The surface this nanobody covers on a phosphoesterase from Caldisphaera is assembled from both ends of the target's chain. Strands and loops from the two ends lie beside the tip of a helix, presenting a mix of greasy side chains, lysines and exposed backbone. Nothing here comes from a binding experiment: the structures and outcomes are all computed.

The target sequence: MNLMILGVISDTHDNLINLNKIINEMKKYNVDMLIHLGDFVSPFTLKKIGEELNNIKIYAVYGNNDGDKLYLKKIANEYKIVLEEQPLILKIDEHKLFIFHGYNSSEETVEIAKSIAKSKIYSAVFFGHTHKPYLDFINGILILNPGDASGILNRPTFALIKYPSFSPKIIYME

The starting nanobody: QVQLVESGGGLVQVGGSLRLSCVVSGSISDLDIMGWYRQAPGKRREMVADIDDDGYTKYAGSVKGRFTISRDNAKKTSYLQMNNVKPEDTGVYYCRLEPPLVYWGQGTQVTVSS

Folding the sequences together gives this model.
Amino acid sequence: MNLMILGVISDTHDNLINLNKIINEMKKYNVDMLIHLGDFVSPFTLKKIGEELNNIKIYAVYGNNDGDKLYLKKIANEYKIVLEEQPLILKIDEHKLFIFHGYNSSEETVEIAKSIAKSKIYSAVFFGHTHKPYLDFINGILILNPGDASGILNRPTFALIKYPSFSPKIIYME
Amino acid sequence: QVQLVESGGGLVQVGGSLRLSCVVSGSISDLDIMGWYRQAPGKRREMVADIDDDGYTKYAGSVKGRFTISRDNAKKTSYLQMNNVKPEDTGVYYCRLEPPLVYWGQGTQVTVSS
């Protein structure tokens, strides 16, 4: 299997300044695929992502603050971004990745992610919503929240994942 | 301070072979992705090959099947074996290391002559 670098971001919340910095870091690390876990929020943010990363595959789910779903979907189609209601099951070779934004409280979202990982169906579980980086393994299954790309509450963060090993890093922005 | 030193560059005839080496020195505890990039005059620096700490590799389409990246973790060294070289392989070859930060070497010239 060939090495691939997955970029994982979430909760961009229209902070285009921090988003642009993160995009530049992902280009520096030669990201091959982007996964956005929701809360863009506006179509302008999704358009920026599509324009800047037009050379890679982009997969995304809606978050709870993504209100203009029809226009977001139109932009996604224009830039060939796969945008779906959560959850999204992404298949890469023999691996399945369970991708969702989150439900209800931060604690309940983490419990859901852990329960899905314990099913042993998936190689990784990615979630957002909590605005906090989270990194764990259950029975060798990666559970990851890339944290808050917007930087509303904490330092802006995103994640890089080496594939096929599923070796993660949380990248903290200044 | 972390330093990357390339060696093995030079003149090579079309269809020939050349082996580049990159030695990492300085205070660094983990080596993650080691890579080779190249830059032809007037062009952007492009990825040639990457190898991770588990030995998984990635190649640019233009070199796949002709070039092989390898690493020796004990020696903190990566190698780029260039076979069946073509004129378009001419350029400055840079070693790259990707722990939490990205480090570059100063480059070594490879010139493919007919």

Residues are numbered sequentially along each chain, with no antibody numbering scheme. At the start, the binder's CDR1 meets the target's K162 and K169, CDR2 lies against L3 and P164, and CDR3 reaches the helix at K28 and Y29. Both chains have a D32, so I will say which is meant. Each trial is built on the running best and compared with it.

Trial 1 makes three changes: L to F at position 31, Y to F at position 56, and E to V at position 98. The predicted binding outlook is positive. In CDR1, L31 has no steady contact, whereas F31 lies against the target's L160, K162, P168 and K169. In CDR2, F56 keeps the tyrosine's contacts with L3 and P164, and in CDR3, V98 replaces a charged group against Y29 with a nonpolar one.

Elsewhere, the binder's I33 gains the target's I5 and its P99 gains Y29, while the binder's D32 loses its salt bridges to K162 and K169. More nonpolar packing plausibly outweighs that loss, though no single change can take the credit. All three carry forward.

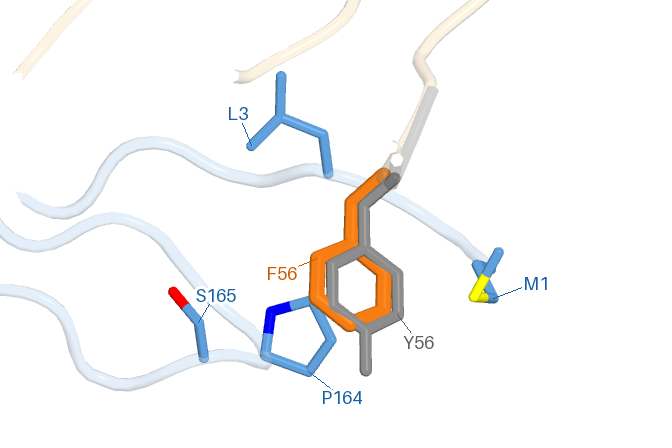
Y to F at position 56, with the old side chain in gray, the new one in orange, and the target's M1, L3, P164 and S165 in blue. Throughout, dashed lines are the polar contacts of just the one model drawn; the discussion ignores those that don't recur across predictions.

Trial 2 changes P to A at position 99, in CDR3. If I had to sum up the prediction in a word, it'd be better. The proline rests on the target's Y29 and the alanine makes no steady contact, but the neighbors gain: the binder's P100 now meets K169 and I171, and V102 meets Y29. Removing one of two consecutive prolines may let the loop settle more comfortably. A99 joins the running best.

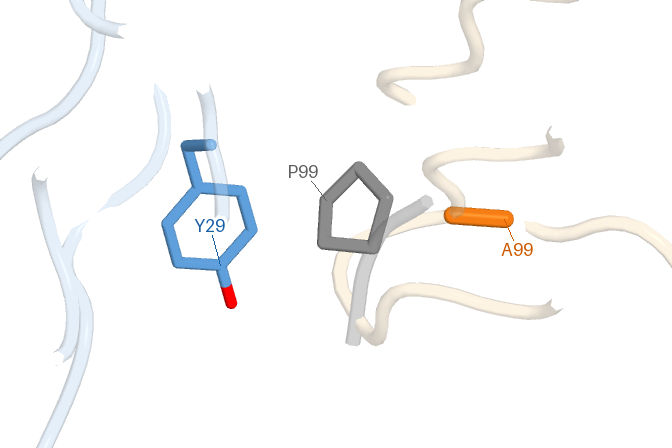
P to A at position 99, beside the target's Y29.

Trial 3 changes R to W at position 96, also in CDR3. Basically, this pushes predicted binding sharply downward. The arginine hydrogen bonds to the backbone of the target's K28 and Y29, and with tryptophan the model cannot place the binder with confidence. A stiff double ring probably cannot imitate a long, flexible arm with hydrogen bond donors at its tip. R96 stays.

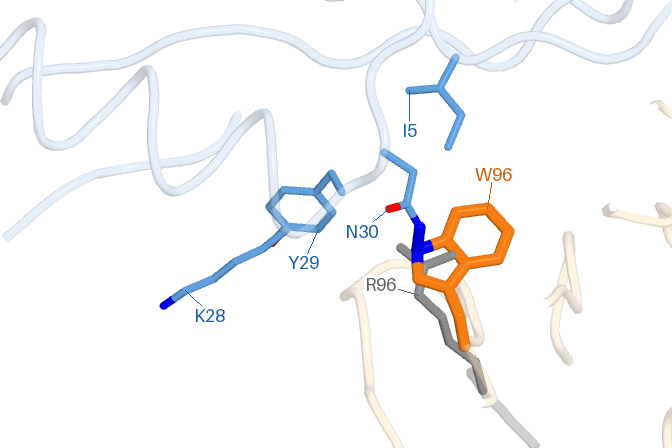
R to W at position 96, with the target's I5, K28, Y29 and N30.

Trial 4 changes K to I at position 58, in CDR2. With this change, the modelled complex seems far more loosely bound. The lysine forms a salt bridge with the target's D32, while the isoleucine variant has no reliable docked position. A short hydrocarbon offers that carboxylate no partner, which may be the problem. The lysine is kept.

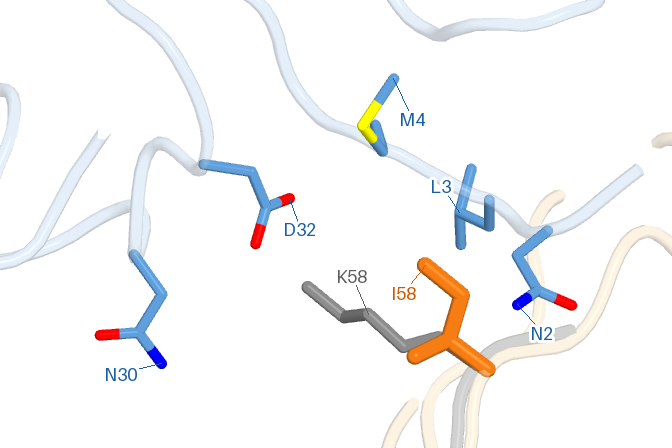
K to I at position 58, with the variant laid onto the earlier design's pose near the target's N2, L3, M4, N30 and D32.

Trial 5 changes F to T at position 31. The predicted effect is that binding gets weaker. Threonine holds none of the ring's contacts with the target's L160, K162, P168 and K169. The binder's D32 regains its salt bridge to K162 but loses a backbone hydrogen bond to it, and P100 loses I171. Since neither leucine nor threonine engages this patch steadily, it seems to need a larger, flatter side chain. F31 remains in the running best.

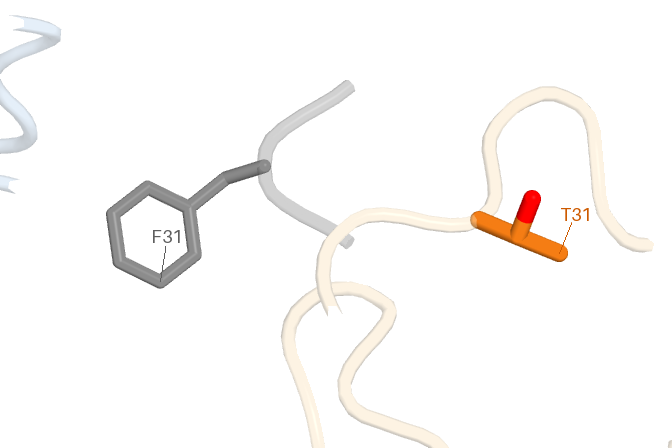
F to T at position 31, with the old binder laid onto the new pose and no target residue close enough to be drawn.

Trial 6 changes V to F at position 102, in CDR3. The computed outlook for binding is favorable. Both side chains sit against the target's K28 and Y29, but a ring can cover more of a lysine's hydrocarbon stem and a tyrosine's face. Further off, the binder's D50 and K58 gain hydrogen bonds to N30, and K58 nestles against the target's D32, suggesting a snugger fit overall. F102 carries forward.

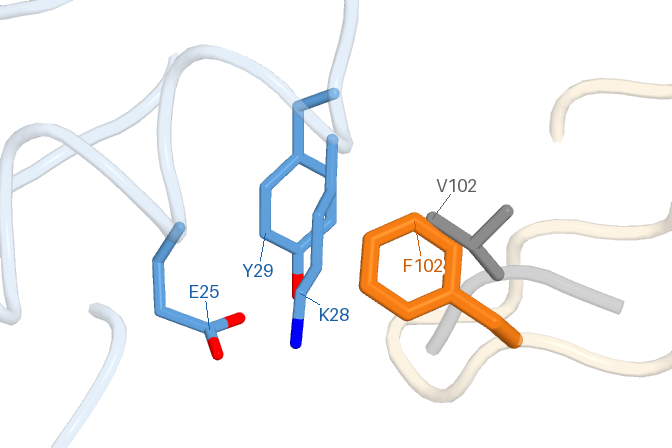
V to F at position 102, with the target's E25, K28 and Y29.

Trial 7 changes V to T at position 98. In short, the prediction is much worse. Threonine has nearly valine's shape and still touches the target's Y29, but it puts a hydroxyl where a methyl was, perhaps burying a polar group without a partner. Contacts shift elsewhere too. The binder's D52, F56 and K58 pick up packing, while the hydrogen bonds from its D32 to K162 and D50 to N30 disappear, along with P100's contact with K169. V98 stays.

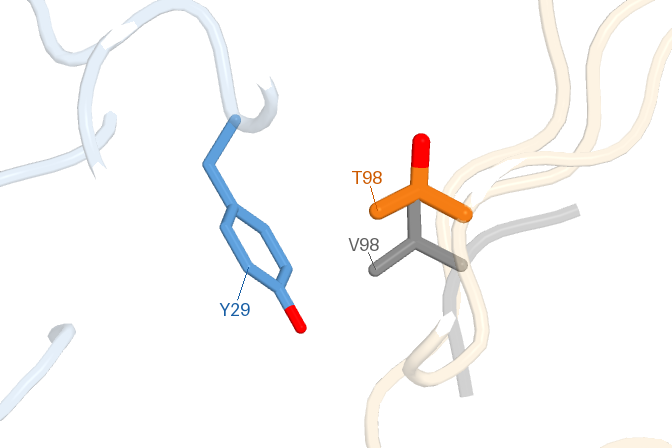
V to T at position 98, beside the target's Y29.

Trial 8 changes F to W at position 31. This moves predicted binding upward. Tryptophan keeps the contacts with the target's L160, K162 and K169, trades P168 for S167, and hydrogen bonds to the backbone of S167. The indole offers both a broad face and an NH donor, which probably suits a nonpolar patch edged by exposed backbone. W31 enters the running best.

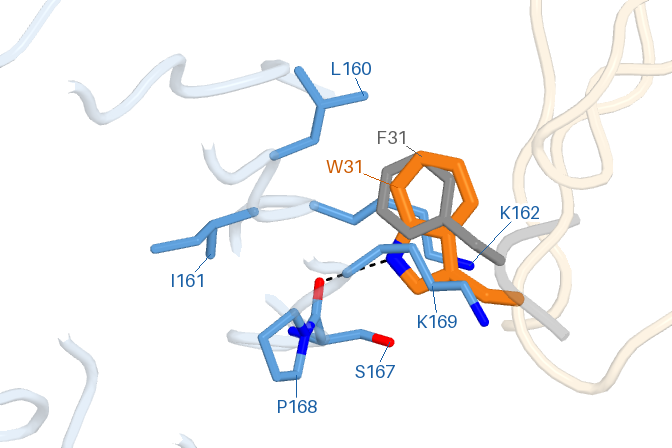
F to W at position 31, with the target's L160, I161, K162, S167, P168 and K169.

Trial 9 changes F to Y at position 102. In the model, the complex now looks much less tightly bound. The ring still lies against the target's K28 and Y29, and the new hydroxyl even hydrogen bonds to E25 and its backbone. The only contact lost is the packing of the binder's K58 on the target's D32, so the contacts do not explain a drop this large. Added hydrogen bonds evidently do not guarantee a better prediction. F102 is retained.

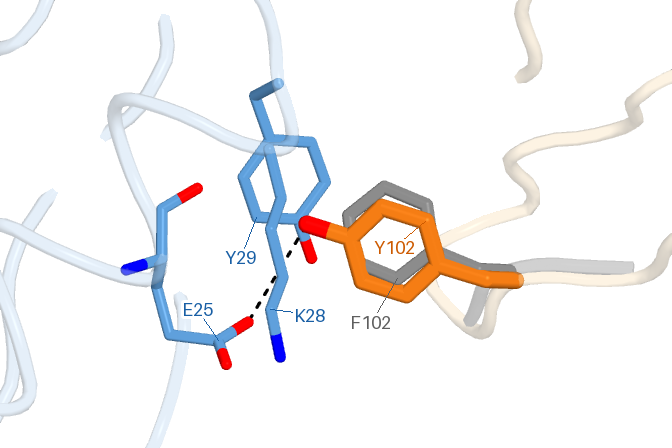
F to Y at position 102, with the target's E25, K28 and Y29.

Trial 10 changes F to M at position 102. The expected effect is weaker binding. Methionine touches the same K28 and Y29 on the target, and nothing shifts elsewhere, so the contacts alone give no reason. My guess is that a flexible chain fits this surface less well than a flat, wholly nonpolar ring. The running best is unchanged.

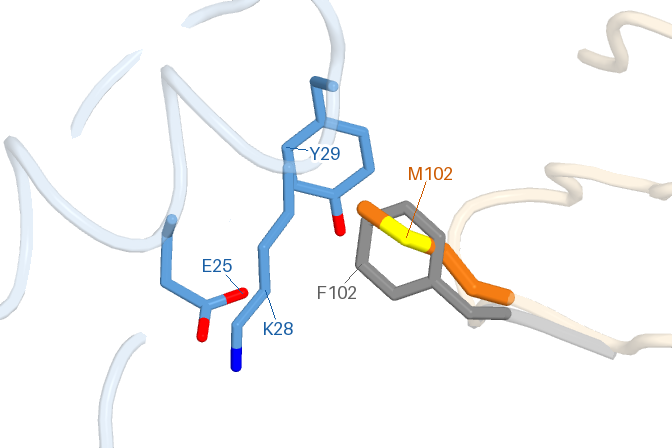
F to M at position 102, with the target's E25, K28 and Y29.

Trial 11 changes D to R at position 52, in CDR2. The predicted binding outlook is strongly negative. The aspartate fits against the target's L3 and K162, whereas arginine leaves the model unsure where the binder sits. A long, positive side chain beside K162 could bring both crowding and repulsion. D52 stays.

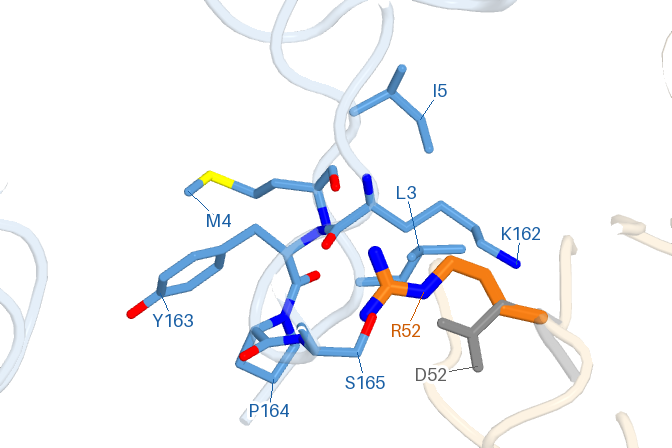
D to R at position 52, with the variant laid onto the earlier design's pose near the target's L3, M4, I5, K162, Y163, P164 and S165.

Trial 12 changes R to H at position 96. My one-word summary of the prediction is worse. The arginine's hydrogen bond to the backbone of the target's K28 goes, and histidine finds no steady contact, probably for lack of reach. The binder's K58 also loses its bond to the N30 backbone and its packing on the target's D32. The arginine is kept.

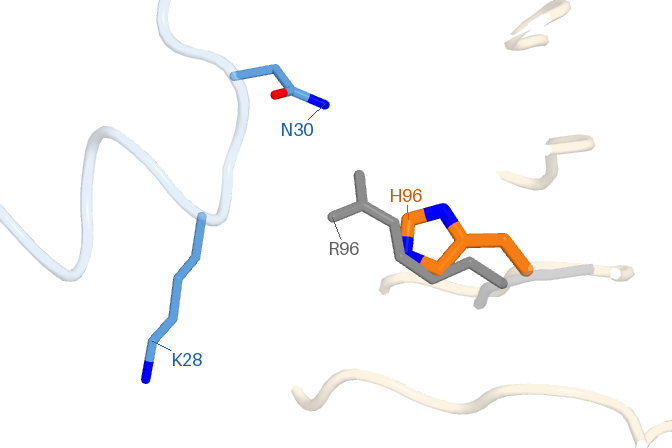
R to H at position 96, with the target's K28 and N30.

Trial 13 changes D to S at position 32 of the binder, in CDR1. This sends predicted binding steeply downward. The aspartate has a backbone hydrogen bond with the target's K162, and the serine variant yields no trustworthy placement. Serine could in principle make the same bond, so that contact does not account for the result. The negative charge may matter near the target's lysines, or the side chain may help shape the loop. The binder keeps D32.

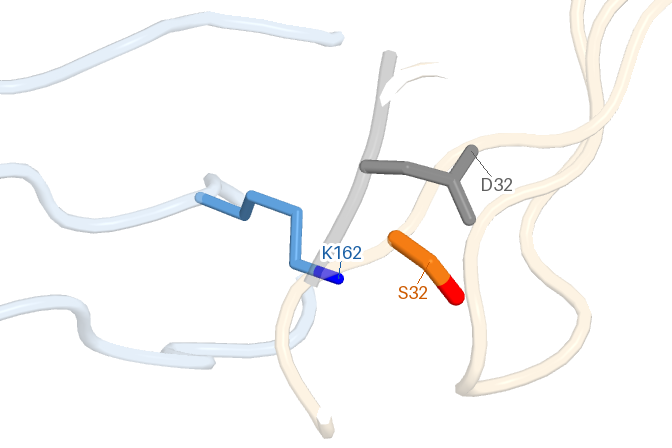
D to S at position 32 of the binder, beside the target's K162.

Trial 14 changes F to L at position 102. With leucine, the predicted complex seems more loosely bound. The contacts with the target's K28 and Y29 persist, and the binder's W31 gains a hydrogen bond to S167 and a contact with P168. However, K58 again loses its bond to the N30 backbone and its packing on the target's D32. As with valine and methionine, being nonpolar seems insufficient without the ring. F102 stays.

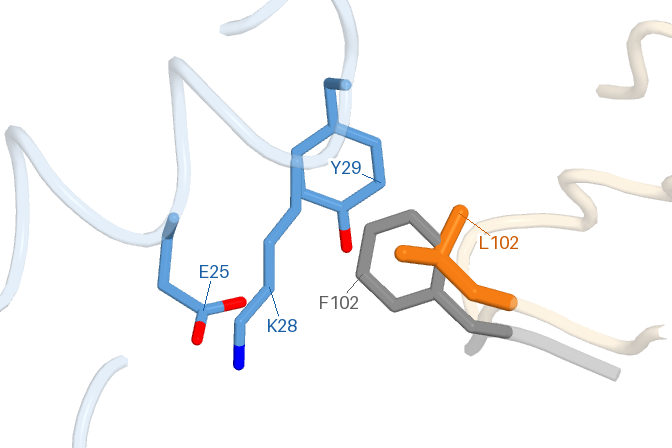
F to L at position 102, with the target's E25, K28 and Y29.

Trial 15 changes R to Q at position 96. The computed effect is that binding gets much weaker. In place of the arginine's bond to the backbone of the target's K28, glutamine hydrogen bonds to K162, in another part of the site, which suggests that the binder has shifted. Like tryptophan and histidine, it lacks arginine's combination of reach and charge. R96 remains.

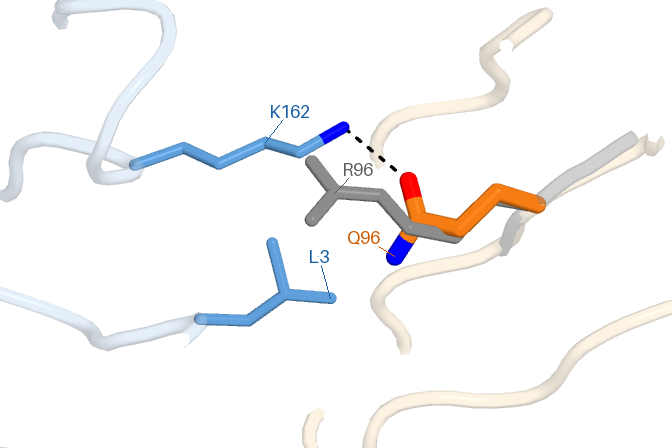
Q replacing R at position 96, with the old binder laid onto the new pose near the target's L3 and K162.

The best design overall is the one from trial 8, carrying W31, F56, V98, A99 and F102. It is predicted to bind far better than the starting nanobody, with a confidently modelled interface.

The final sequence: QVQLVESGGGLVQVGGSLRLSCVVSGSISDWDIMGWYRQAPGKRREMVADIDDDGFTKYAGSVKGRFTISRDNAKKTSYLQMNNVKPEDTGVYYCRLVAPLFYWGQGTQVTVSS

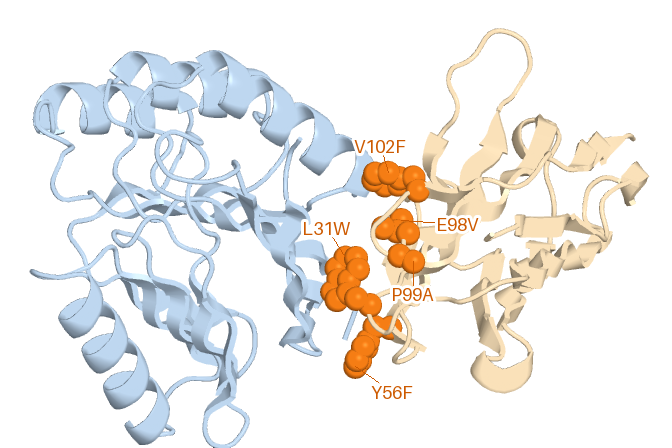
The whole final complex, with the target in pale blue, the binder in pale orange, and the side chains that differ from the start as orange spheres.

For this target, the predictions favor aromatic packing in two places. At binder position 31, a large ring, preferably tryptophan, covers the target's L160, K162 and K169 and bonds to the S167 backbone. At position 102, phenylalanine suits K28 and Y29 better than valine, leucine, methionine or tyrosine. Nearby, they favor valine over threonine at 98 against Y29, and alanine over proline at 99, with P100 meeting K169 and I171. F56 covers the target's M1, L3 and P164, though its contribution is never tested alone.

The predictions also favor keeping the binder's polar anchors: R96 for the K28 backbone, K58 for the target's D32, and the aspartates at 32 and 52 beside K162. Also present from start to finish, but untested, are the salt bridge from D53 to K162, the hydrogen bond from framework Y37 to N30, and the backbone pairing of T57 with L3. The things to avoid, by these predictions, are a small side chain at 31, a hydroxyl at 98 or 102, a bulky positive residue at 52, and giving up the charges at 32, 58 or 96.